# Engineering an antibody Fv against a HicA family toxin

The target is a bacterial HicA family toxin from a type II toxin-antitoxin system.

Target sequence: MATLKIRDINKALLKKGFFSQESDHTFFYLFVNGQKTSIWTKYSHGEKEIGNPLIAQMASQTKLEKDQFMDLIRCPLSKEKYIDILKNNGHIK

Starting Fv, with each chain numbered sequentially: VH: QVKLVESGGGVVQPGRSLRLSCEASGFTFEDYIMHWVRQAPGKGLEWVAVIGLDSEERYYADSVKGRFTISRDNSKNTVFMQMDSLRAEDTAVYYCHRPLSVFDEYTAYWGQGTLVTVSS VL: DIQMTQSPSTLSASVGDRVTITCRASQSGGISLAWYQQKAGKAPKLLIYKATNLDSGVPSRFSGSGSETDFTLTISSLQPDDVATYYCQQRYLPLWTFGQGTKVEIK

Predicted starting complex, target first:
């Protein structure tokens, strides 16, 4: 059973090339080489932590397996490696 | 205490270059995007550029694209702006700005600004 | 191309008046809208973030409302200390755009 703090998610996504946009949710959009990609994720306002259901949803939105998403947030998965995964899987060019 | 100190402003002729620096303290500099914002004398605020947490993601206002380059050195807590091919309309006070982030506990901060005057 | 249109450009009111400043965006950025106050000769100061949240230490007579494209800053009872120019700023990635400003004066 895993949980992630929203603060840690925010920091990790910003370090990995995402930029945030606030609306009815907090959205994060991935930019690569000056271009907005089709990769995004979100969470609801007011959350302090998220559990397995939302972790799985954010993993799917970021085009990762759950364990890869956990590694993205907890640091072992670098920005460069993440971009390679996305390219290899055909999600970005 | 958050502090942003700009330097490098001055008087230059059109077509010349200047490099601005902004030294930051009082926060974990590497965790924040940074902006340059300018204000021409008697005019409003104009956002100029942003740099992401690693120095690869940089974006510019159309008015400066191709002429200005934002950069950062996280080991020195410093953001820079290289200004090339300066024009009279670039005359302004240039502010270093830490914009609002998704971290609820942090507010936006501004330096006191550095004046750049481009005149013949 | 993102544009932020503030109105009015200049506002003159008496102490104690309710003052309303509006900001209209050409593109929706949700609630990613901030209000700044700038007094003559000084750097801007954050008043309101995420459209409605007061920054720490901002007097309660200031309030913000709106979402998407239409936003309002209200001063419920204008005070002499509120003489300043007010700016909205929208984040619509990858750009940040300021309104042209509203100068508030006392009659």
């Amino acid at each position: 059973m895993a949980t992630l703090k929203i603060r840690d998610i925010n920091k990790a996504l910003l370090k990995k090339g995402f930029f945030s946009q606030e609306s009815d949710h907090t959205f994060f959009y991935l930019f690569v080489n000056g271009q907005k990609t089709s990769i995004w994720t979100k969470y609801s306002h007011g959350e302090k932590e998220i559990g397995n259901p939302l972790i799985a949803q954010m993993a799917s939105q970021t085009k990762l397996e759950k364990d890869q998403f956990m590694d993205l947030i907890r640091c072992p998965l670098s920005k460069e490696k993440y971009i390679d995964i996305l390219k290899n899987n055909g999600h970005i060019k | 205490q958050v502090k942003l100190v700009e330097s490098g402003g001055g008087v230059v002729q059109p077509g010349r270059s200047l490099r601005l620096s902004c030294e930051a303290s009082g926060f974990t500099f590497e965790d924040y995007i940074m902006h340059w914002v300018r204000q021409a004398p008697g005019k409003g605020l104009e956002w100029v550029a942003v740099i992401g947490l690693d120095s690869e993601e940089r974006y510019y206002a159309d008015s400066v694209k191709g002429r200005f380059t934002i950069s950062r050195d996280n080991s020195k807590n410093t953001v820079f702006m290289q200004m090339d091919s300066l024009r009279a309309e670039d005359t302004a006070v240039y502010y270093c700005h830490r914009p609002l982030s998704v971290f609820d506990e942090y507010t936006a901060y501004w330096g006191q600004g550095t004046l750049v005057t481009v005149s013949s | 191309d993102i544009q932020m249109t503030q109105s009015p450009s200049t506002l003159s009111a008496s102490v104690g008046d309710r003052v309303t400043i509006t900001c209209r965006a050409s593109q929706s950025g949700g609630i990613s809208l901030a209000w700044y106050q700038q007094k003559a000769g000084k750097a801007p100061k954050l008043l309101i973030y995420k459209a409605t949240n007061l920054d720490s230490g901002v007097p309660s007579r200031f309030s913000g409302s709106g979402s998407e494209t239409d936003f309002t800053l209200t001063i419920s009872s204008l005070q002499p200390d509120d003489v300043a120019t007010y700016y909205c700023q929208q984040r619509y990635l990858p750009l940040w755009t300021f309104g042209q400003g509203t100068k508030v004066e006392i009659k």

Every structure and outcome here is a computed view of the interface, not a laboratory measurement.

## Loops facing the target's helices and strands

The first variant combines heavy L53F with light G29S/I31S. In the starting design, our initial baseline, heavy L53 rests on target L14 and K15. Light G29 and I31 make backbone hydrogen bonds to target Q21 and E22, respectively, and I31 also touches target S23. With these edits in place, the Fv is predicted to bind far worse. No reliable complex emerges, and the blame cannot be assigned to any one edit.

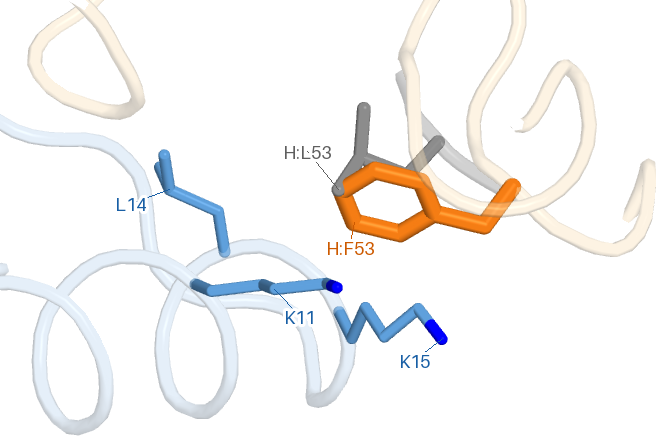
Heavy L53F beside target K11, L14 and K15, with the old side chain gray, the new one orange and target residues blue. Throughout, dashed lines are the polar contacts of just the one model drawn; the text counts only contacts that most of the models share.

Heavy E105D shortens a CDR-H3 residue that has no lasting contact with the target. Following this edit, the Fv is expected to bind more weakly. Its placement becomes uncertain, and direct contacts do not explain the loss.

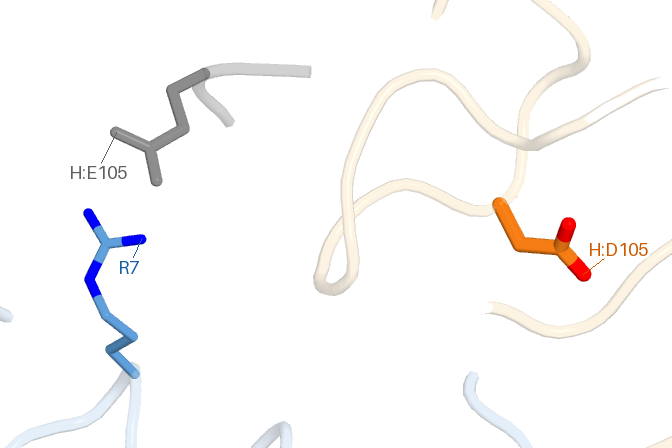
Heavy E105D, laid onto the baseline pose, near target R7.

Next come heavy F103L/E105P and light R91K. Heavy F103 lies against target helix residues R7, N10, K11 and L14, heavy E105 makes no regular contact, and light R91 hydrogen-bonds to target S20 and Q21. The modeled complex suggests that binding is about unchanged, so the baseline stands. Heavy L103 meets target N10 and F28, heavy P105 remains unengaged, and light K91 adds a bond to the target S20 side chain. Gains and losses may be canceling.

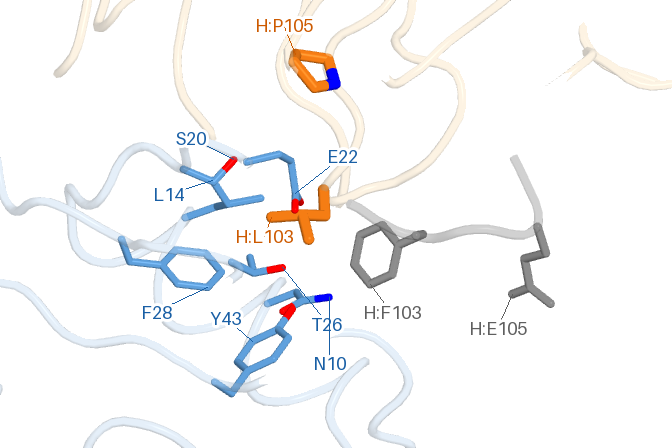
Heavy F103L/E105P near target N10, L14 and F28, with the old binder laid onto the new pose.

Light K50Y replaces a lysine lying against target E22. The computed verdict is strongly detrimental. The variant has no dependable pose; plausibly, a neutral ring suits this acidic neighbor less well than a flexible, positive side chain.

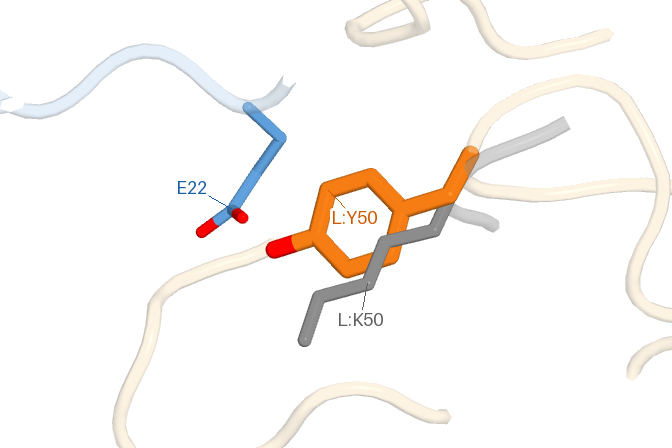
Light K50Y beside target E22.

Heavy E57Q is paired with light G29I/D55A. Heavy E57 touches target F19 and forms a salt bridge with target K79, light G29 bonds to target Q21, and light D55 has no persistent contact. Of the two designs, the baseline is predicted to be much the better binder. The variant cannot be placed with confidence, and the effects of its edits cannot be separated.

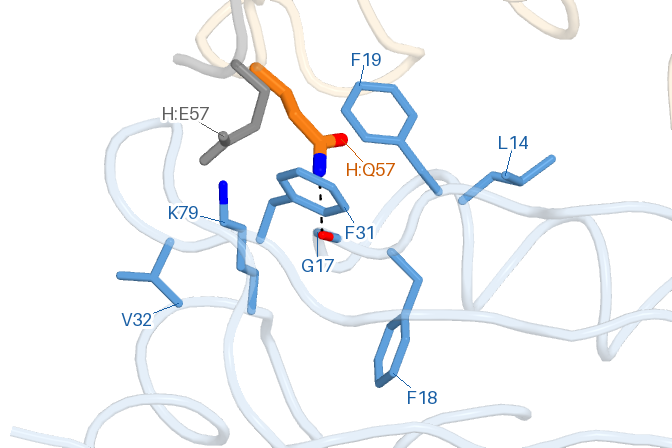
Heavy E57Q near target F19, F31 and K79.

## The target strand from F19 to E22 and its surroundings

Light R91K now appears alone. The arginine bonds to the backbone of target S20 and, through its own backbone, to target Q21. For predicted binding, the edit is highly beneficial, and this variant becomes the baseline. Lysine keeps those bonds, adds one to the target S20 side chain and forms a salt bridge with target E22. Elsewhere, heavy E57 gains contact with target F31, V32 and N33, while light W96 leaves target F19.

The compact ammonium group probably fits this polar site better than arginine's broad guanidinium. The accompanying heavy F103L/E105P edits presumably masked that benefit earlier.

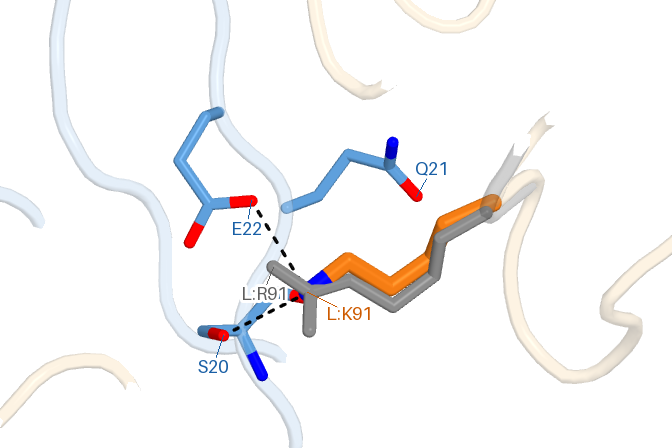
Light R91K beside target S20, Q21 and E22.

Light S32N enlarges a serine that hydrogen-bonds to target Q21 and E22. With asparagine in place, the Fv is predicted to bind worse. The bond to the target E22 backbone survives, but the side-chain bonds give way to simple packing, and light I31 loses its backbone pairing with target E22. A small hydroxyl probably lets the loop sit closer to the strand.

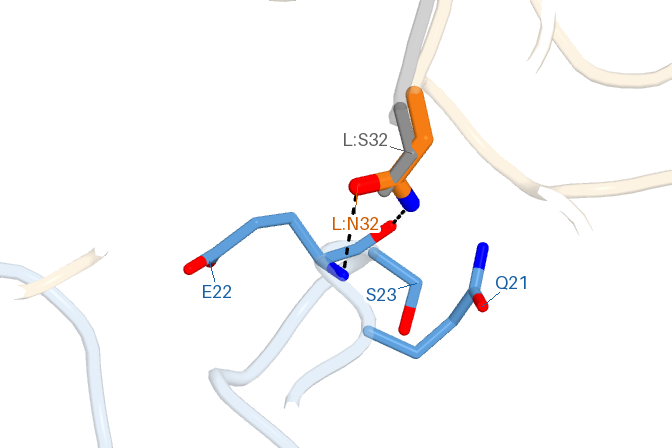
Light S32N beside target Q21, E22 and S23.

Heavy E57Q is tried by itself. The glutamate now touches target F19, F31 and V32, bonds to the backbone of target N33 and G34, and pairs with target K79. Following the edit, modeled binding is weaker. Glutamine keeps only target F19 from this set and turns toward target G17. Removing the charge likely releases the anchor that oriented the side chain.

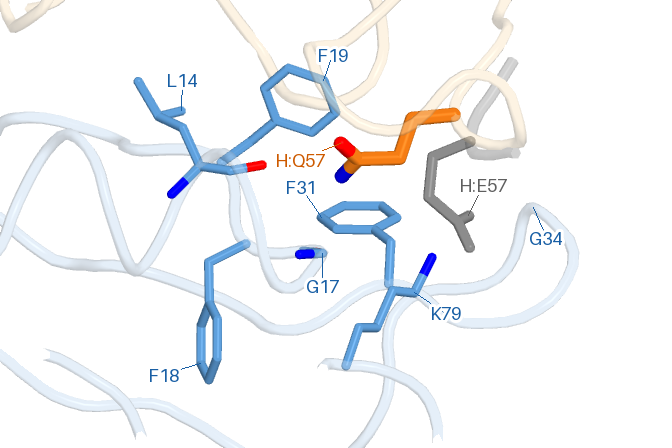
Heavy E57Q among target G17, F19, F31, G34 and K79.

Light G29R adds a long side chain where the glycine backbone bonds to target Q21. The modeled complex suggests that this greatly loosens binding. Arginine leans on target Q21, but the hydrogen bond disappears, and heavy E57 loses its hold on target F31, V32 and N33. Glycine may permit a loop shape that other residues adopt poorly, which would also fit the earlier serine and isoleucine variants.

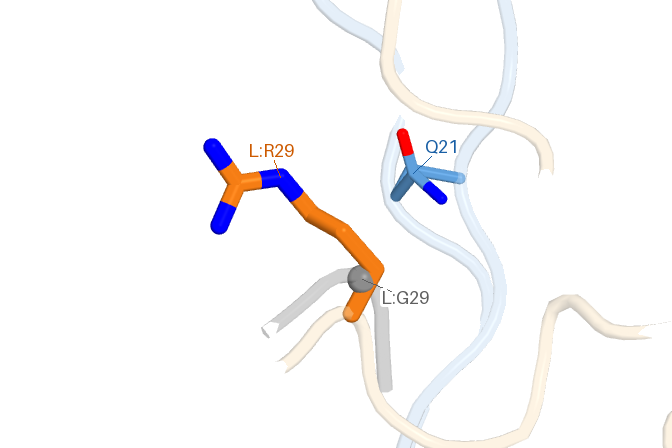
Light G29R beside target Q21.

Heavy E57W/S101L/F103Q changes the glutamate spanning target F19, F31 and K79, a serine with no regular partner, and the phenylalanine on the target helix. The predicted effect is severely detrimental. Heavy W57 retains only target F19, while heavy L101 and Q103 merely graze target L14 and N10, respectively. Lost contact on both helix and strands probably contributes.

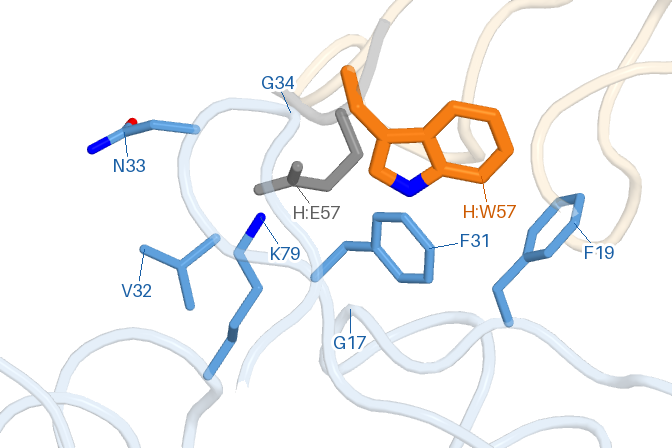
Heavy E57W near target F19, F31 and K79.

Heavy D31E comes with light Y92L/L93Y. Heavy D31 forms salt bridges with target K11 and K15, and light Y92 skims target Q21. Light L93 nestles against target F19, S20, Q21 and F31, with a backbone bond to Q21. Between baseline and variant, the prediction strongly prefers the baseline. Heavy E31 loses target K15, light L92 still only skims target Q21, and light Y93 keeps just the aromatic contacts. Either lengthened side chain could be upsetting a close fit.

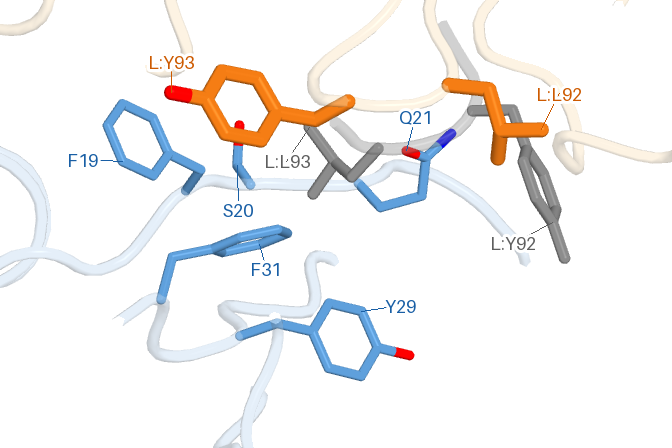
Light Y92L/L93Y near target F19, S20, Q21 and F31.

Heavy D31S/E57P with light G29P replaces the acids paired with target K11, K15 and K79, along with the glycine bonded to target Q21. For computed binding, the combination is highly detrimental. Heavy P57 touches target G17, F19 and F31, but heavy S31 and light P29 scarcely reach the target. The acids' salt bridges vanish, as does the one from heavy D54 to target K79. Lost charge pairing and proline's restricted backbone are both plausible causes.

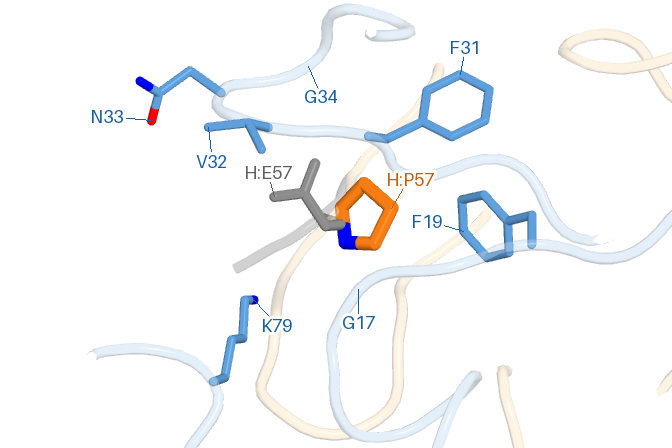
Heavy E57P near target G17, F19, F31 and K79.

## The CDR-H2 and CDR-H3 loops

Heavy S101D puts an acid in place of a serine with no consistent target contact. With this edit, the Fv is expected to bind about as well as before, and the baseline is retained. Aspartate gains a hydrogen bond to target S20, while heavy E57 slips off target V32. The new bond may only repay the cost of stripping water from a carboxylate.

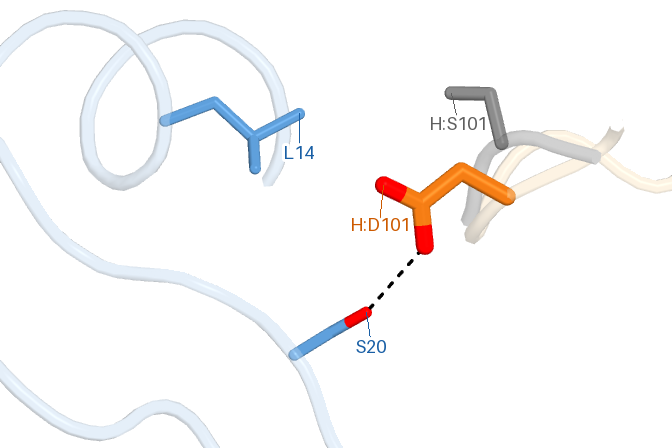
Heavy S101D near target L14 and S20.

Heavy F103W joins light S32H/Y92H. Heavy F103 covers the target helix from R7 to L14, light S32 bonds to target Q21 and E22, and light Y92 brushes target Q21. Following these edits, predicted binding is far weaker. No trustworthy pose is available, though crowding by the larger rings at heavy 103 and light 32 is a reasonable guess.

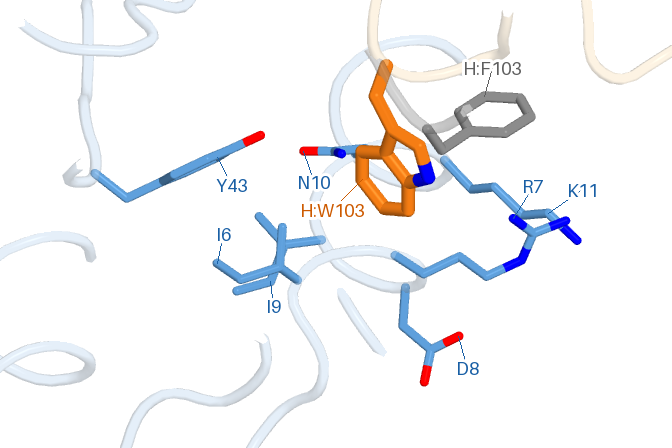
Heavy F103W, laid onto the baseline pose, near target R7, N10 and K11.

Heavy L53A/E57Q/T107R alters the leucine on target L14 and K15, the glutamate paired with target K79, and a threonine with no stable contact. The modeled complex suggests tighter binding, and all three edits join light R91K in the baseline. Heavy A53 still touches target L14 and K15, heavy Q57 lies on target F19 and F31 and bonds to the latter's backbone, and heavy R107 remains unengaged. Heavy E30 gains a salt bridge to target K15.

Since heavy E57Q alone is unfavorable, its companions apparently offset or alter its effect. Alanine might let the heavy chain settle closer to the helix, but no variant separates it from heavy T107R.

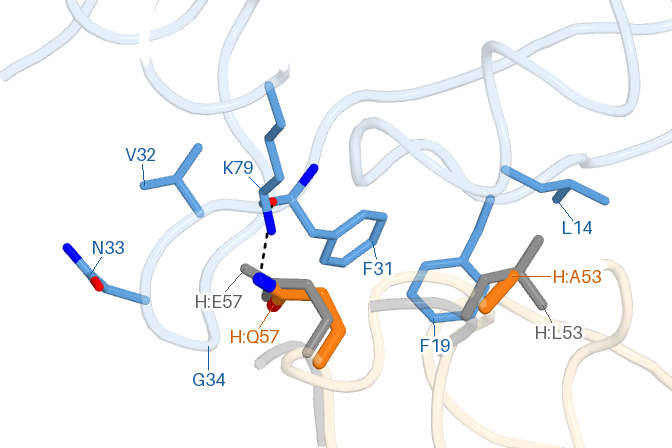
Heavy L53A/E57Q near target L14, F19, F31 and K79.

Heavy D54I replaces an aspartate that touches target G17 and forms a salt bridge with target K79. The computed verdict is detrimental. Isoleucine lies against target K15 and K79, and heavy Q57 shifts from packing against target F31 to bonding with target G17. Nonpolar contact with lysines seems a poor substitute for charge pairing.

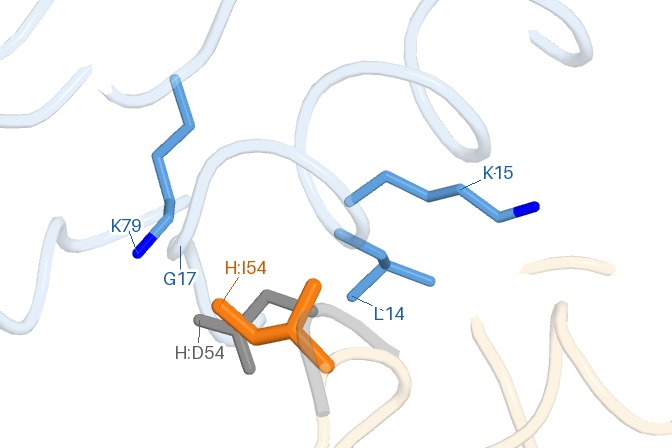
Heavy D54I among target K15, G17 and K79.

Heavy Q57W exchanges the glutamine on target F19 and F31 for tryptophan. Of the two designs, the baseline is by far the better predicted binder. Tryptophan keeps only target F19, and heavy E30 and D31 lose their salt bridges to target K15. The bulky indole probably displaces the neighboring loops, consistent with the outcome of the earlier variant carrying heavy E57W.

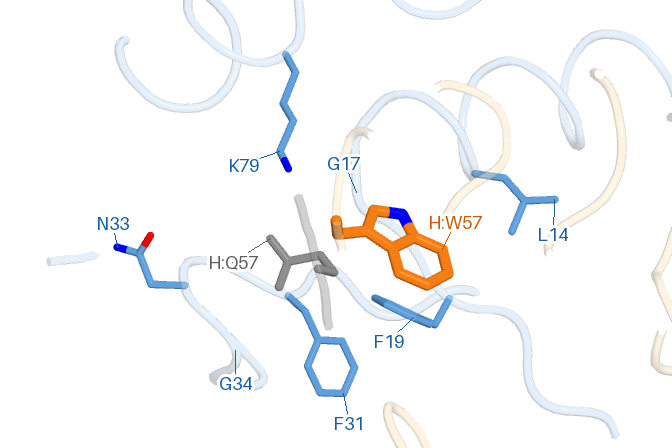
Heavy Q57W near target F19, F31 and G34.

Heavy F103L returns on its own, replacing the ring that rests on target R7, N10, K11 and L14. For predicted binding, the edit is beneficial, and it is carried forward. Leucine gives up target R7 but keeps the other contacts, and heavy Y106 gains a hydrogen bond and packing with target E22. A smaller hydrophobic residue may let CDR-H3 engage helix and strand together. In hindsight, heavy E105P is the likeliest drag on the earlier variant containing this leucine, although the background differs.

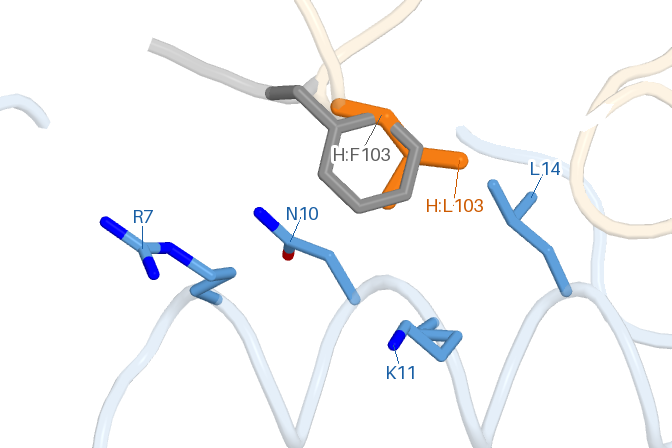
Heavy F103L beside target R7, N10, K11 and L14.

## The interface as a whole

The best design carries heavy L53A/E57Q/F103L/T107R and light R91K. Its interface is modeled with confidence, and it is predicted to bind far better than the starting Fv.

Final sequence: VH: QVKLVESGGGVVQPGRSLRLSCEASGFTFEDYIMHWVRQAPGKGLEWVAVIGADSEQRYYADSVKGRFTISRDNSKNTVFMQMDSLRAEDTAVYYCHRPLSVLDEYRAYWGQGTLVTVSS VL: DIQMTQSPSTLSASVGDRVTITCRASQSGGISLAWYQQKAGKAPKLLIYKATNLDSGVPSRFSGSGSETDFTLTISSLQPDDVATYYCQQKYLPLWTFGQGTKVEIK

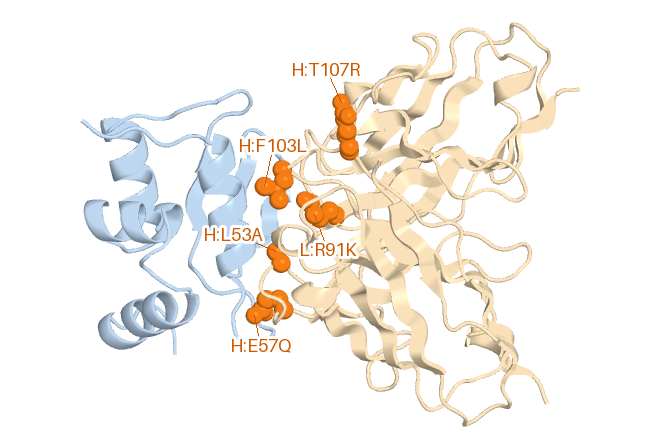
The final complex, with the target pale blue, the binder pale orange and side chains that differ from the start as orange spheres.

Along target S20 to E22, the predictions favor a close polar fit: lysine at light 91, serine at light 32, and backbone hydrogen bonds from light G29, I31 and L93. Light K50 and heavy Y106 also engage target E22. The aromatic patch at target F19 and F31 is covered by heavy Q57 and Y59 and light L93, P94 and W96, with glutamine at heavy 57 favored only alongside heavy L53A/T107R.

On the helix, the predictions favor modest hydrophobic side chains, most clearly leucine at heavy 103 and possibly alanine at heavy 53. They also favor acids opposite the target's lysines: heavy E30 and D31 near target K11 and K15, and heavy D54 and E56 at target K79.

They disfavor replacing light G29, enlarging light S32, placing tyrosine at light 50 or tryptophan at heavy 57, and trading the heavy D54 salt bridge for nonpolar contact. Heavy E105 also appears best left alone, even though it has no lasting contact with the target.